The binder, an antibody Fv, covers a mixed surface on a nucleotidyltransferase domain-containing protein from Algoriphagus: one side of the N-terminal helix, hydrophobic strand residues, and the charged helices and loops around them. All structures and binding effects here come from computation, not measurement.

Target: MSDKEEIVKGIVDMASRKYPKSELYLFGSQANGNSKALSDYDILVLLDLDKVPLAKEIAIMDDFYELELRTGAVISPIVYSKSYWNKTRKSTQLFEKISNDAIRIK

Starting design: VH: QVQLVQSGAEVKKPGASVKVSCKASGYTFTNHEIHWVRQAPGQGLEWIGYILPLIDETYYNQKFKNRVTMTRDTSTSTAYMELSRLRSEDTAVYYCARLNNYWIGISPAFDIWGQGTTLTVSS VL: DIQMTQSPSSLSASVGDRVTITCKASQSDSESGDNNANWYQQKPGKAPKLLIYATDSLESGVPSRFSGSGSGTDFTLTISPVQAEDFATYYCQQEYNDIFTFGAGTKLELK

Predicted complex (target, then binder):
């Protein structure tokens, strides 16, 4: 099992326990094959909610930070609701980049 | 260009096992889930489960959970489905299908299908 | 689990007709917004082919005479005008909590 495979599986295992209805996507350099040894694991987290409360977003960020500490990997989560994502996906460089490269991991 | 090519037809006796292969080409194999769907003669489509080749992650329809194993070989871009303890009602065409993941946050769809593998289970 | 009910189970149409096929989910599969459904065409002896994804988005290479609509639990595939090559079985499909469910199919017979 590669380091990448192990880190991504750890992310999926954590999300499956804590956010079972979420969708997760790997994007950026780890998704498009341009990764380097210190490249971030860029993770899009989509929640099946109309809006994401700030407290919930912070809790999710804390969970990913804890995983970052345990693994030694750089893990960069971005959290949105599905409805917000779908309404705004064409309007920013981030949404365009993610749409072109992302790999569904959960 | 993008295609999934499956192994040939199988004839098996009840109680045996079958392993069907699905070779991907024209895209990055590890970037997409591979799903398995079957269709009994004259019947509709029945979803069996999937594998995510990137991390060897599987999820099975509860109906098949104790009889199905999905695996992959990333060096050959090939997914496999093994079904054990075969019964006559397992007679069907078995398809592999690629999950489209380009439209994030909406209901995912199967954009590429294999040609199907016919399994006949008879005494 | 979501049940998908397609109607009608079969229908006949002439070339040039407008045909409507419906699909109803037993419940909504989204807590945050609208559900979506996908549509597939299958000809005898062939694998299914994706026609419509995300309820109303046309897959690349699919003729514009195919269209989809719907919201909540009710979804519709429309073929207008029907062509001779549209004789096939049509399936709707949804995903909910990693479970993928197909409708029972609608057989379109060209008259």
């Amino acid at each position: 099992m590669s380091d990448k495979e192990e880190i991504v599986k750890g992310i999926v295992d954590m999300a499956s326990r804590k956010y079972p209805k979420s969708e997760l996507y790997l994007f950026g350099s780890q998704a498009n094959g341009n990764s380097k040894a210190l490249s971030d694991y860029d993770i899009l987290v989509l929640l099946d909610l109309d809006k994401v409360p700030l407290a919930k977003e912070i809790a999710i960020m804390d969970d990913f930070y804890e995983l970052e500490l345990r693994t030694g990997a750089v893990i960069s989560p971005i959290v949105y609701s599905k409805s917000y994502w779908n309404k705004t996906r064409k309007s920013t460089q981030l949404f365009e980049k993610i749409s072109n490269d992302a790999i569904r991991i959960k | 260009q993008v295609q999934l090519v499956q192994s040939g037809a199988e004839v098996k006796k009840p109680g045996a096992s079958v392993k069907v292969s699905c070779k991907a080409s024209g895209y990055t194999f590890t970037n997409h889930e591979i799903h398995w769907v079957r269709q009994a003669p004259g019947q509709g489509l029945e979803w069996i489960g999937y594998i995510l080749p990137l991390i060897d992650e599987t999820y099975y329809n509860q109906k098949f959970k104790n009889r199905v194993t999905m695996t992959r070989d990333t060096s050959t871009s090939t997914a496999y489905m093994e079904l054990s303890r075969l019964r006559s009602e397992d007679t069907a065409v078995y398809y592999c299908a690629r999950l489209n993941n380009y439209w994030i946050g909406i209901s995912p769809a199967f954009d590429i299908w294999g040609q199907g593998t016919t399994l006949t289970v008879s005494s | 689990d979501i049940q998908m009910t397609q109607s009608p189970s079969s229908l006949s149409a002439s070339v040039g007709d407008r045909v409507t096929i419906t699909c109803k989910a037993s419940q909504s599969d989204s807590e945050s917004g609208d559900n979506n459904a996908n549509w597939y065409q299958q000809k005898p002896g062939k694998a299914p082919k994706l026609l419509i994804y995300a309820t109303d988005s046309l897959e690349s290479g699919v003729p514009s005479r195919f269209s989809g609509s719907g919201s909540g639990t009710d979804f519709t595939l429309t073929i207008s005008p029907v062509q001779a090559e549209d004789f096939a079985t049509y399936y709707c499909q949804q995903e909910y909590n990693d479970i993928f469910t197909f409708g029972a199919g609608t057989k379109l017979e060209l008259k």

Numbering runs sequentially along each chain. At the start, heavy L52, L54 and I55 rest on target I105, I103 and the first helix, respectively. Heavy I104 sits among target Y25, W85 and I98, while light CDR-L1 hydrogen-bonds to target D48.

## Variant 1: heavy W103E

Heavy W103E makes the modelled interaction much stronger. In CDR-H3, the tryptophan only grazes target R89, whereas glutamate forms salt bridges with R89 and K90. An acid apparently suits this basic patch better than a large ring, and it is carried forward.

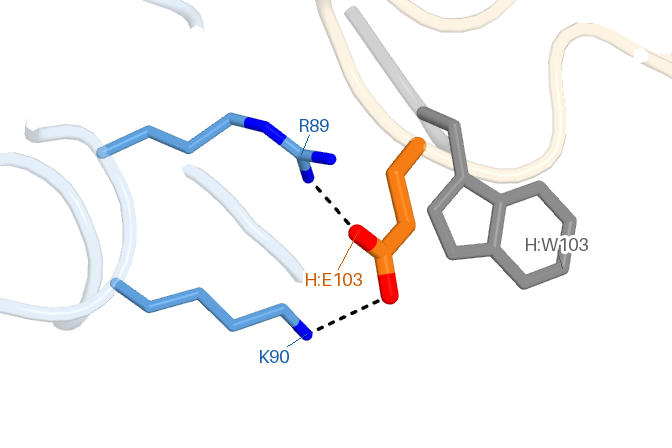
Heavy W103E beside target R89 and K90, with the old side chain gray, the new one orange and target residues blue. These views use one predicted model apiece and draw its polar contacts as dashes; a bond that most other predictions lack is treated as absent in the text.

## Variant 2: heavy I106Q/P108W, light Y96E

Heavy I106Q/P108W with light Y96E is disfavored by the calculation and dropped. Heavy Q106 hydrogen-bonds to target R89 and heavy W108 lies against target E23 and R104, but light 96 loses its hydrogen bond to target K21. Heavy I104 also leaves target L44 and I98, and these losses may outweigh the gains.

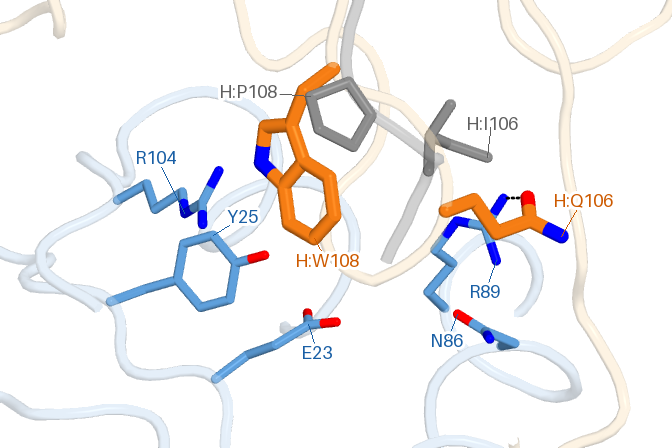
Heavy I106Q/P108W with target E23, N86, R89 and R104.

## Variant 3: heavy N101V/I104P

Predicted affinity increases with heavy N101V/I104P, and both substitutions stay. Valine keeps the contact with target R104. Proline occupies much the same hydrophobic site as isoleucine, against target Y25, L44 and W85, and retains the backbone hydrogen bond to W85. It may stiffen the loop, though neither change is tested alone.

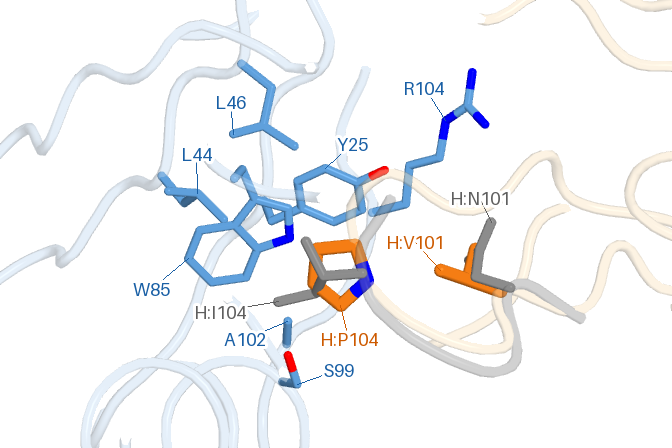
Heavy N101V/I104P among target Y25, L44, W85 and R104.

## Variant 4: heavy P108A, light S30K

Heavy P108A with light S30K ties with the best design so far and is not kept. Light 30 loses its hydrogen bond to target D48, and heavy 108 its faint contact with target R104. A new salt bridge from heavy E33 to R104 may compensate.

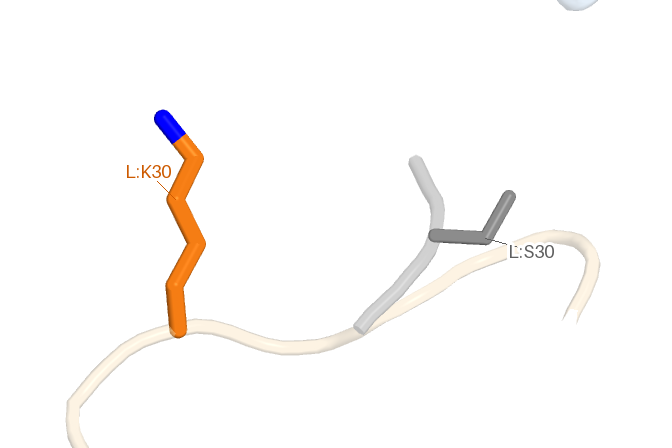
Light S30K, with the old binder overlaid on the new pose.

## Variant 5: heavy E103A/P108Y, light Y96T

Heavy E103A/P108Y with light Y96T is far inferior by the score. Although heavy Y108 hydrogen-bonds to target E23, the pose shifts and heavy P104 comes away from target Y25, L44 and W85. Alanine also removes the salt bridge to target R89, a plausible contributor among the three changes.

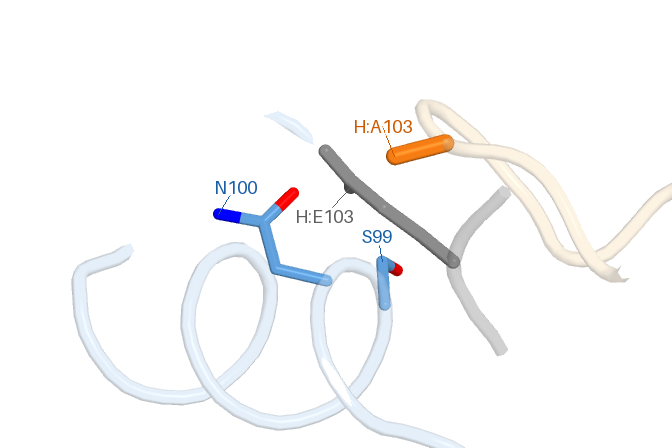
Heavy E103A near target S99 and N100, with the old binder overlaid on the new pose.

## Variant 6: light D29M

Light D29M leaves predicted affinity about the same and is set aside. Aspartate only brushes target K21 and D48, and methionine finds no lasting partner, suggesting a peripheral position.

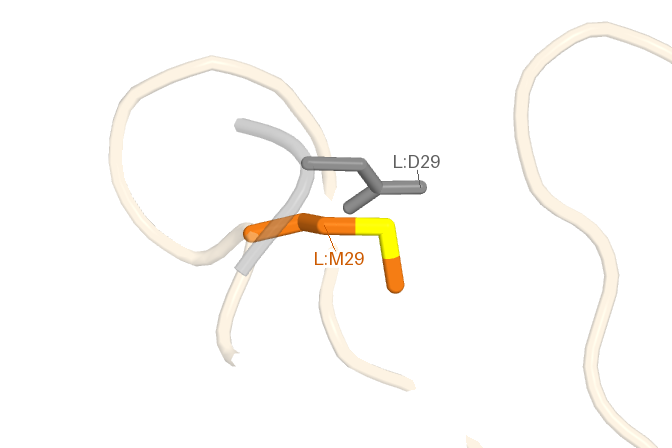
Close-up of light D29M.

## Variant 7: light E31I/D34R

The calculation is indifferent to light E31I/D34R, so neither is kept. Isoleucine trades a backbone hydrogen bond to target D48 for packing against L49. Arginine gives up target K82 and N86 but pairs with E23. The exchanges appear to cancel.

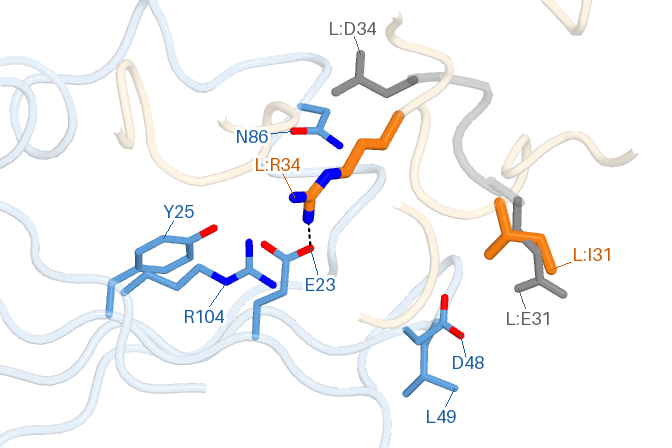
Light E31I/D34R near target E23, D48, L49 and N86, with the old binder overlaid on the new pose.

## Variant 8: heavy E33Q, light N36Y/D98E

Heavy E33Q with light N36Y/D98E is favored by the calculation and becomes the best design so far. The longer acid at light 98 moves its salt bridge from target R104 to K106 and also lies along that lysine. Heavy Q33 and light Y36 merely skim target R104 and N86, respectively. The extra reach may help, but its effect is not isolated.

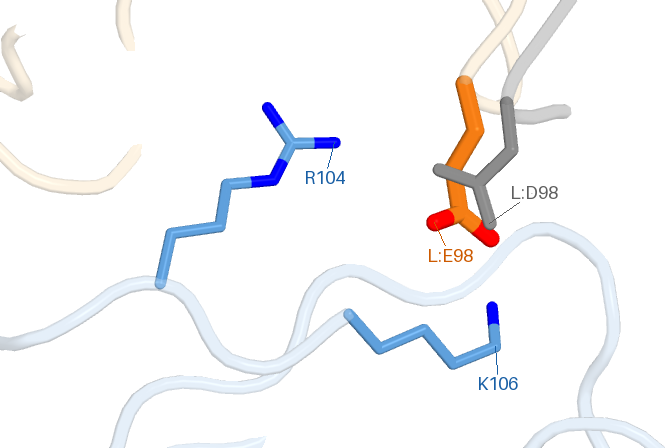
Light D98E with target R104 and K106.

## Variant 9: light Y36F/Y96N

With light Y36F/Y96N, the modelled interaction hardly changes, and the tyrosines stay. Neither replacement holds a target contact, so the hydrogen bond from light Y96 to target D48 looks dispensable.

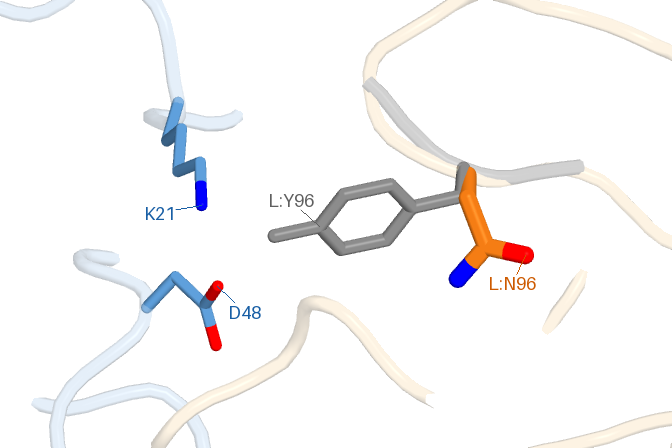
Light Y96N near target K21 and D48.

## Variant 10: heavy E103D

Heavy E103D is equivalent by the score, and glutamate remains. The shorter acid still pairs with target R89, which suggests that charge matters more here than length.

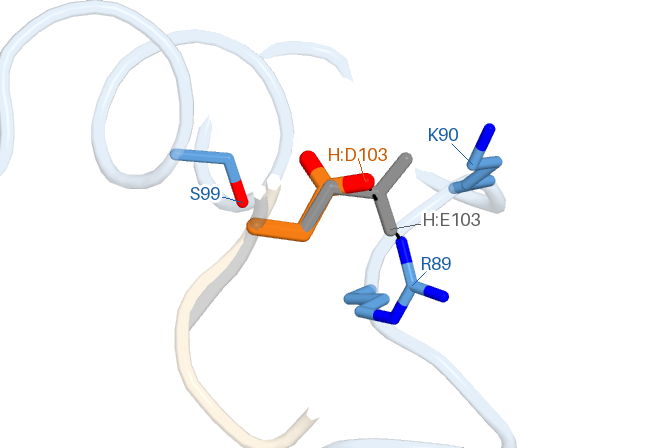
Heavy E103D with target R89, K90 and S99.

## Variant 11: heavy Y102K, light S30V/D34E

Predicted affinity holds level for heavy Y102K with light S30V/D34E, which is not adopted. Light E34 adds packing against target K82, S83 and N86, while light V30 loses the hydrogen bond to target D48. Heavy 102 stays marginal with either side chain.

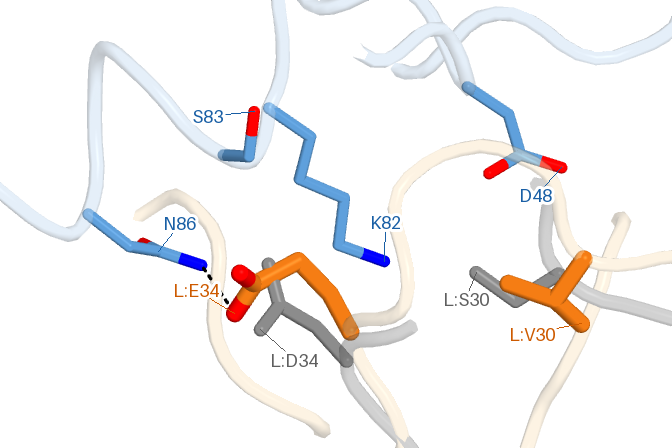
Light S30V/D34E with target D48, K82, S83 and N86.

## Variant 12: heavy I55D/G105F, light S32H

Heavy I55D/G105F with light S32H makes the modelled interaction much weaker. The pose moves, heavy 55 loses target E5 and V12, and light 30 to 32 lose their hydrogen bonds to target D48. Aspartate probably suits the helix's hydrophobic face poorly, and phenylalanine, though it meets target W85, may be too bulky for the glycine's place.

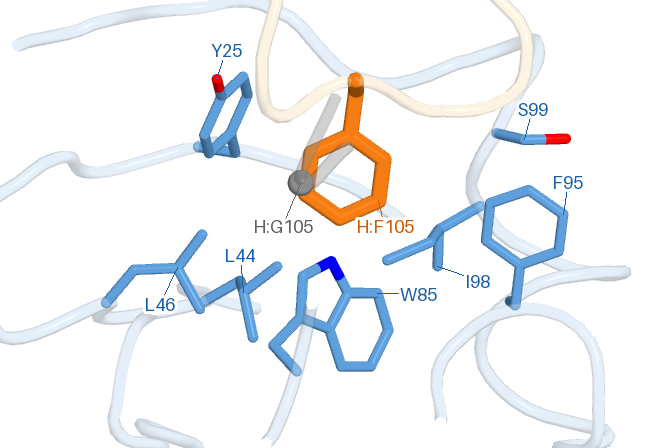
Heavy G105F near target Y25 and W85, with the old binder overlaid on the new pose.

## Variant 13: heavy L54N/V101D

The calculation strongly disfavors heavy L54N/V101D. Leucine and valine cover target I103 and Y25, respectively, so polar replacements plausibly sacrifice hydrophobic contact. The variant cannot be placed reliably, leaving its contacts unknown.

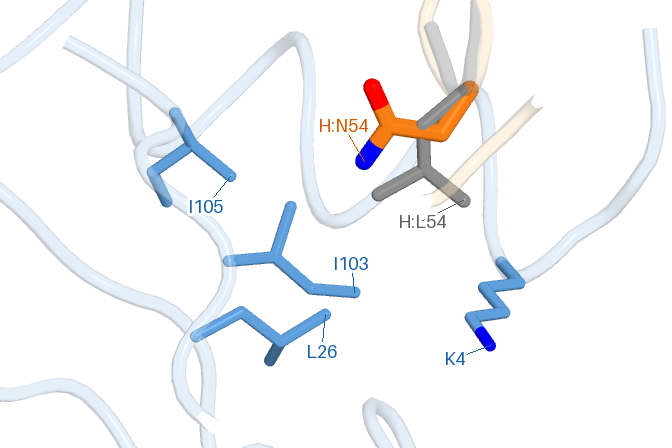
Heavy L54N overlaid on the earlier pose, near target K4, L26, I103 and I105.

## Variant 14: heavy I55N/P104F

Predicted affinity decreases sharply with heavy I55N/P104F. Asparagine keeps only target V8 on the first helix. Phenylalanine reaches target F95 and I98, but CDR-H3 loses backbone hydrogen bonds to target W85 and N86. Either poorer helix coverage or a disturbed loop could be responsible.

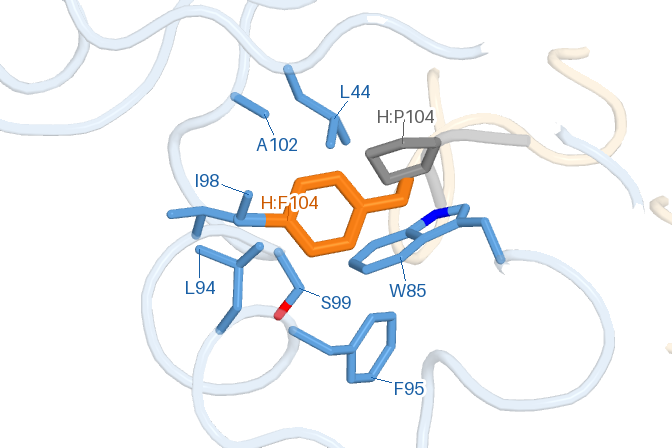
Heavy P104F among target L44, W85, F95 and I98.

## Variant 15: heavy Q33L/L54I, light D29G

Heavy Q33L/L54I with light D29G is inferior by the score. Isoleucine only glances off target I103, where leucine sits snugly, and light Y96 loses its bond to target D48. The other two substituted positions remain marginal, so shape at heavy 54 may matter as well as hydrophobicity.

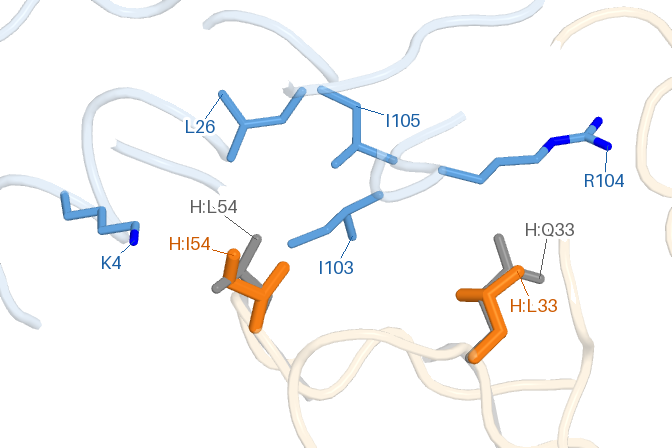
Heavy Q33L/L54I with target L26, I103 and R104.

## Variant 16: heavy L52D/G105L

The modelled interaction gets far weaker with heavy L52D/G105L. No trustworthy pose emerges, so only the old contacts offer clues. The aspartate would put charge against target I105, and the new leucine might crowd the spot where glycine's backbone bonds to target Y25 and N86.

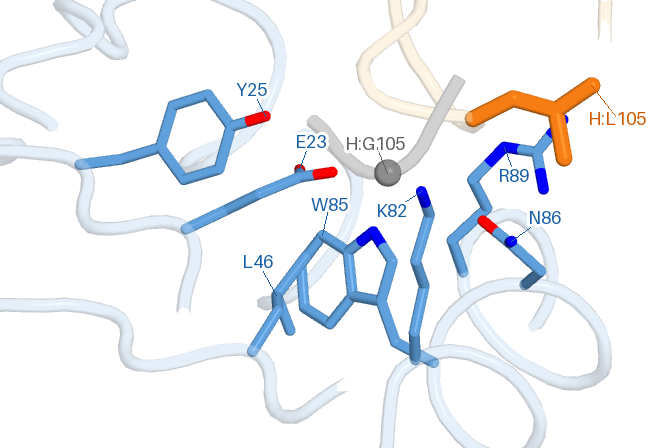
Heavy G105L overlaid on the earlier pose, near target Y25, W85 and N86.

## Variant 17: heavy E57Y

Heavy E57Y is neutral in the calculation and is not retained. Tyrosine still contacts target V12 but removes both a salt bridge to K9 and a likely repulsion from D13, which may balance out.

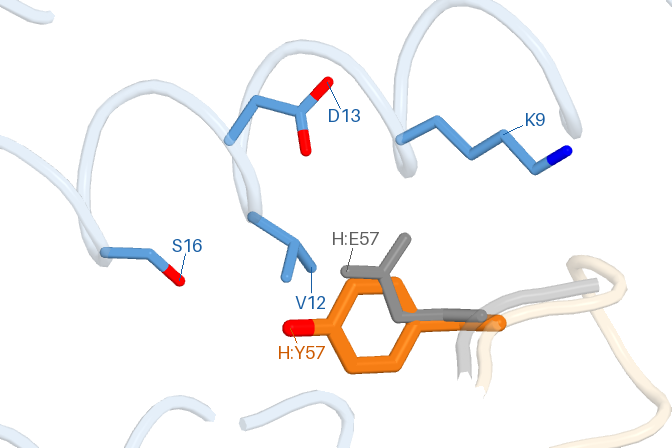
Heavy E57Y with target K9, V12 and D13.

## Variant 18: light S32A

Light S32A has little effect on predicted affinity, so serine stays. Alanine loses the side-chain hydrogen bond to target D48, keeps the backbone one and touches S83. The hydroxyl seems optional.

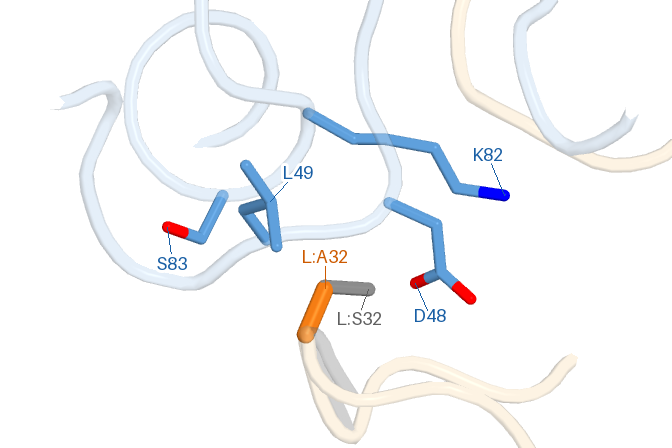
Light S32A near target D48 and S83.

## What the predictions favor

The best design overall is variant 8, carrying heavy E33Q/N101V/W103E/I104P and light N36Y/D98E. It is far superior to the start by the score, and its interface is confidently predicted.

Final design: VH: QVQLVQSGAEVKKPGASVKVSCKASGYTFTNHQIHWVRQAPGQGLEWIGYILPLIDETYYNQKFKNRVTMTRDTSTSTAYMELSRLRSEDTAVYYCARLNVYEPGISPAFDIWGQGTTLTVSS VL: DIQMTQSPSSLSASVGDRVTITCKASQSDSESGDNYANWYQQKPGKAPKLLIYATDSLESGVPSRFSGSGSGTDFTLTISPVQAEDFATYYCQQEYNEIFTFGAGTKLELK

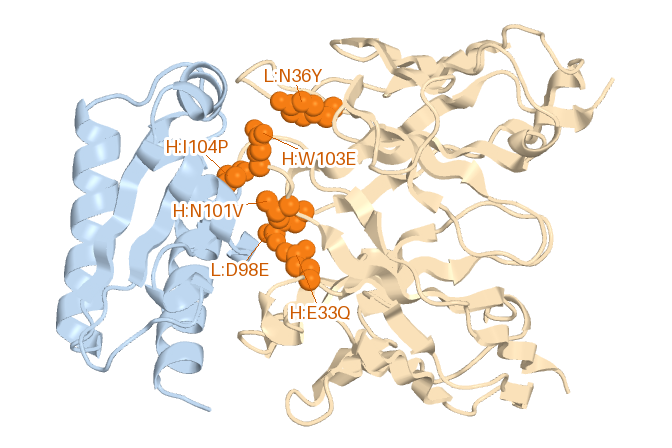
The final complex, with the target pale blue, the binder pale orange and side chains that differ from the start as orange spheres.

The clearest preference is for an acid at heavy 103, either glutamate or aspartate, facing target R89. Next to it, the predictions favor heavy V101, P104 and G105, a compact loop that packs around target Y25 and W85 and hydrogen-bonds through its backbone. They also favor aliphatic heavy L52, L54 and I55 over target I105, I103 and the first helix, and light E98 near target K106, although all of these rest on combined substitutions.

Heavy 57 and much of CDR-L1 tolerate change with little predicted gain or loss. The things to avoid are those seen in the most disfavored combinations: polar or acidic residues on the hydrophobic contacts, a large ring at heavy 104, bulk at heavy 105, and loss of the charge at heavy 103.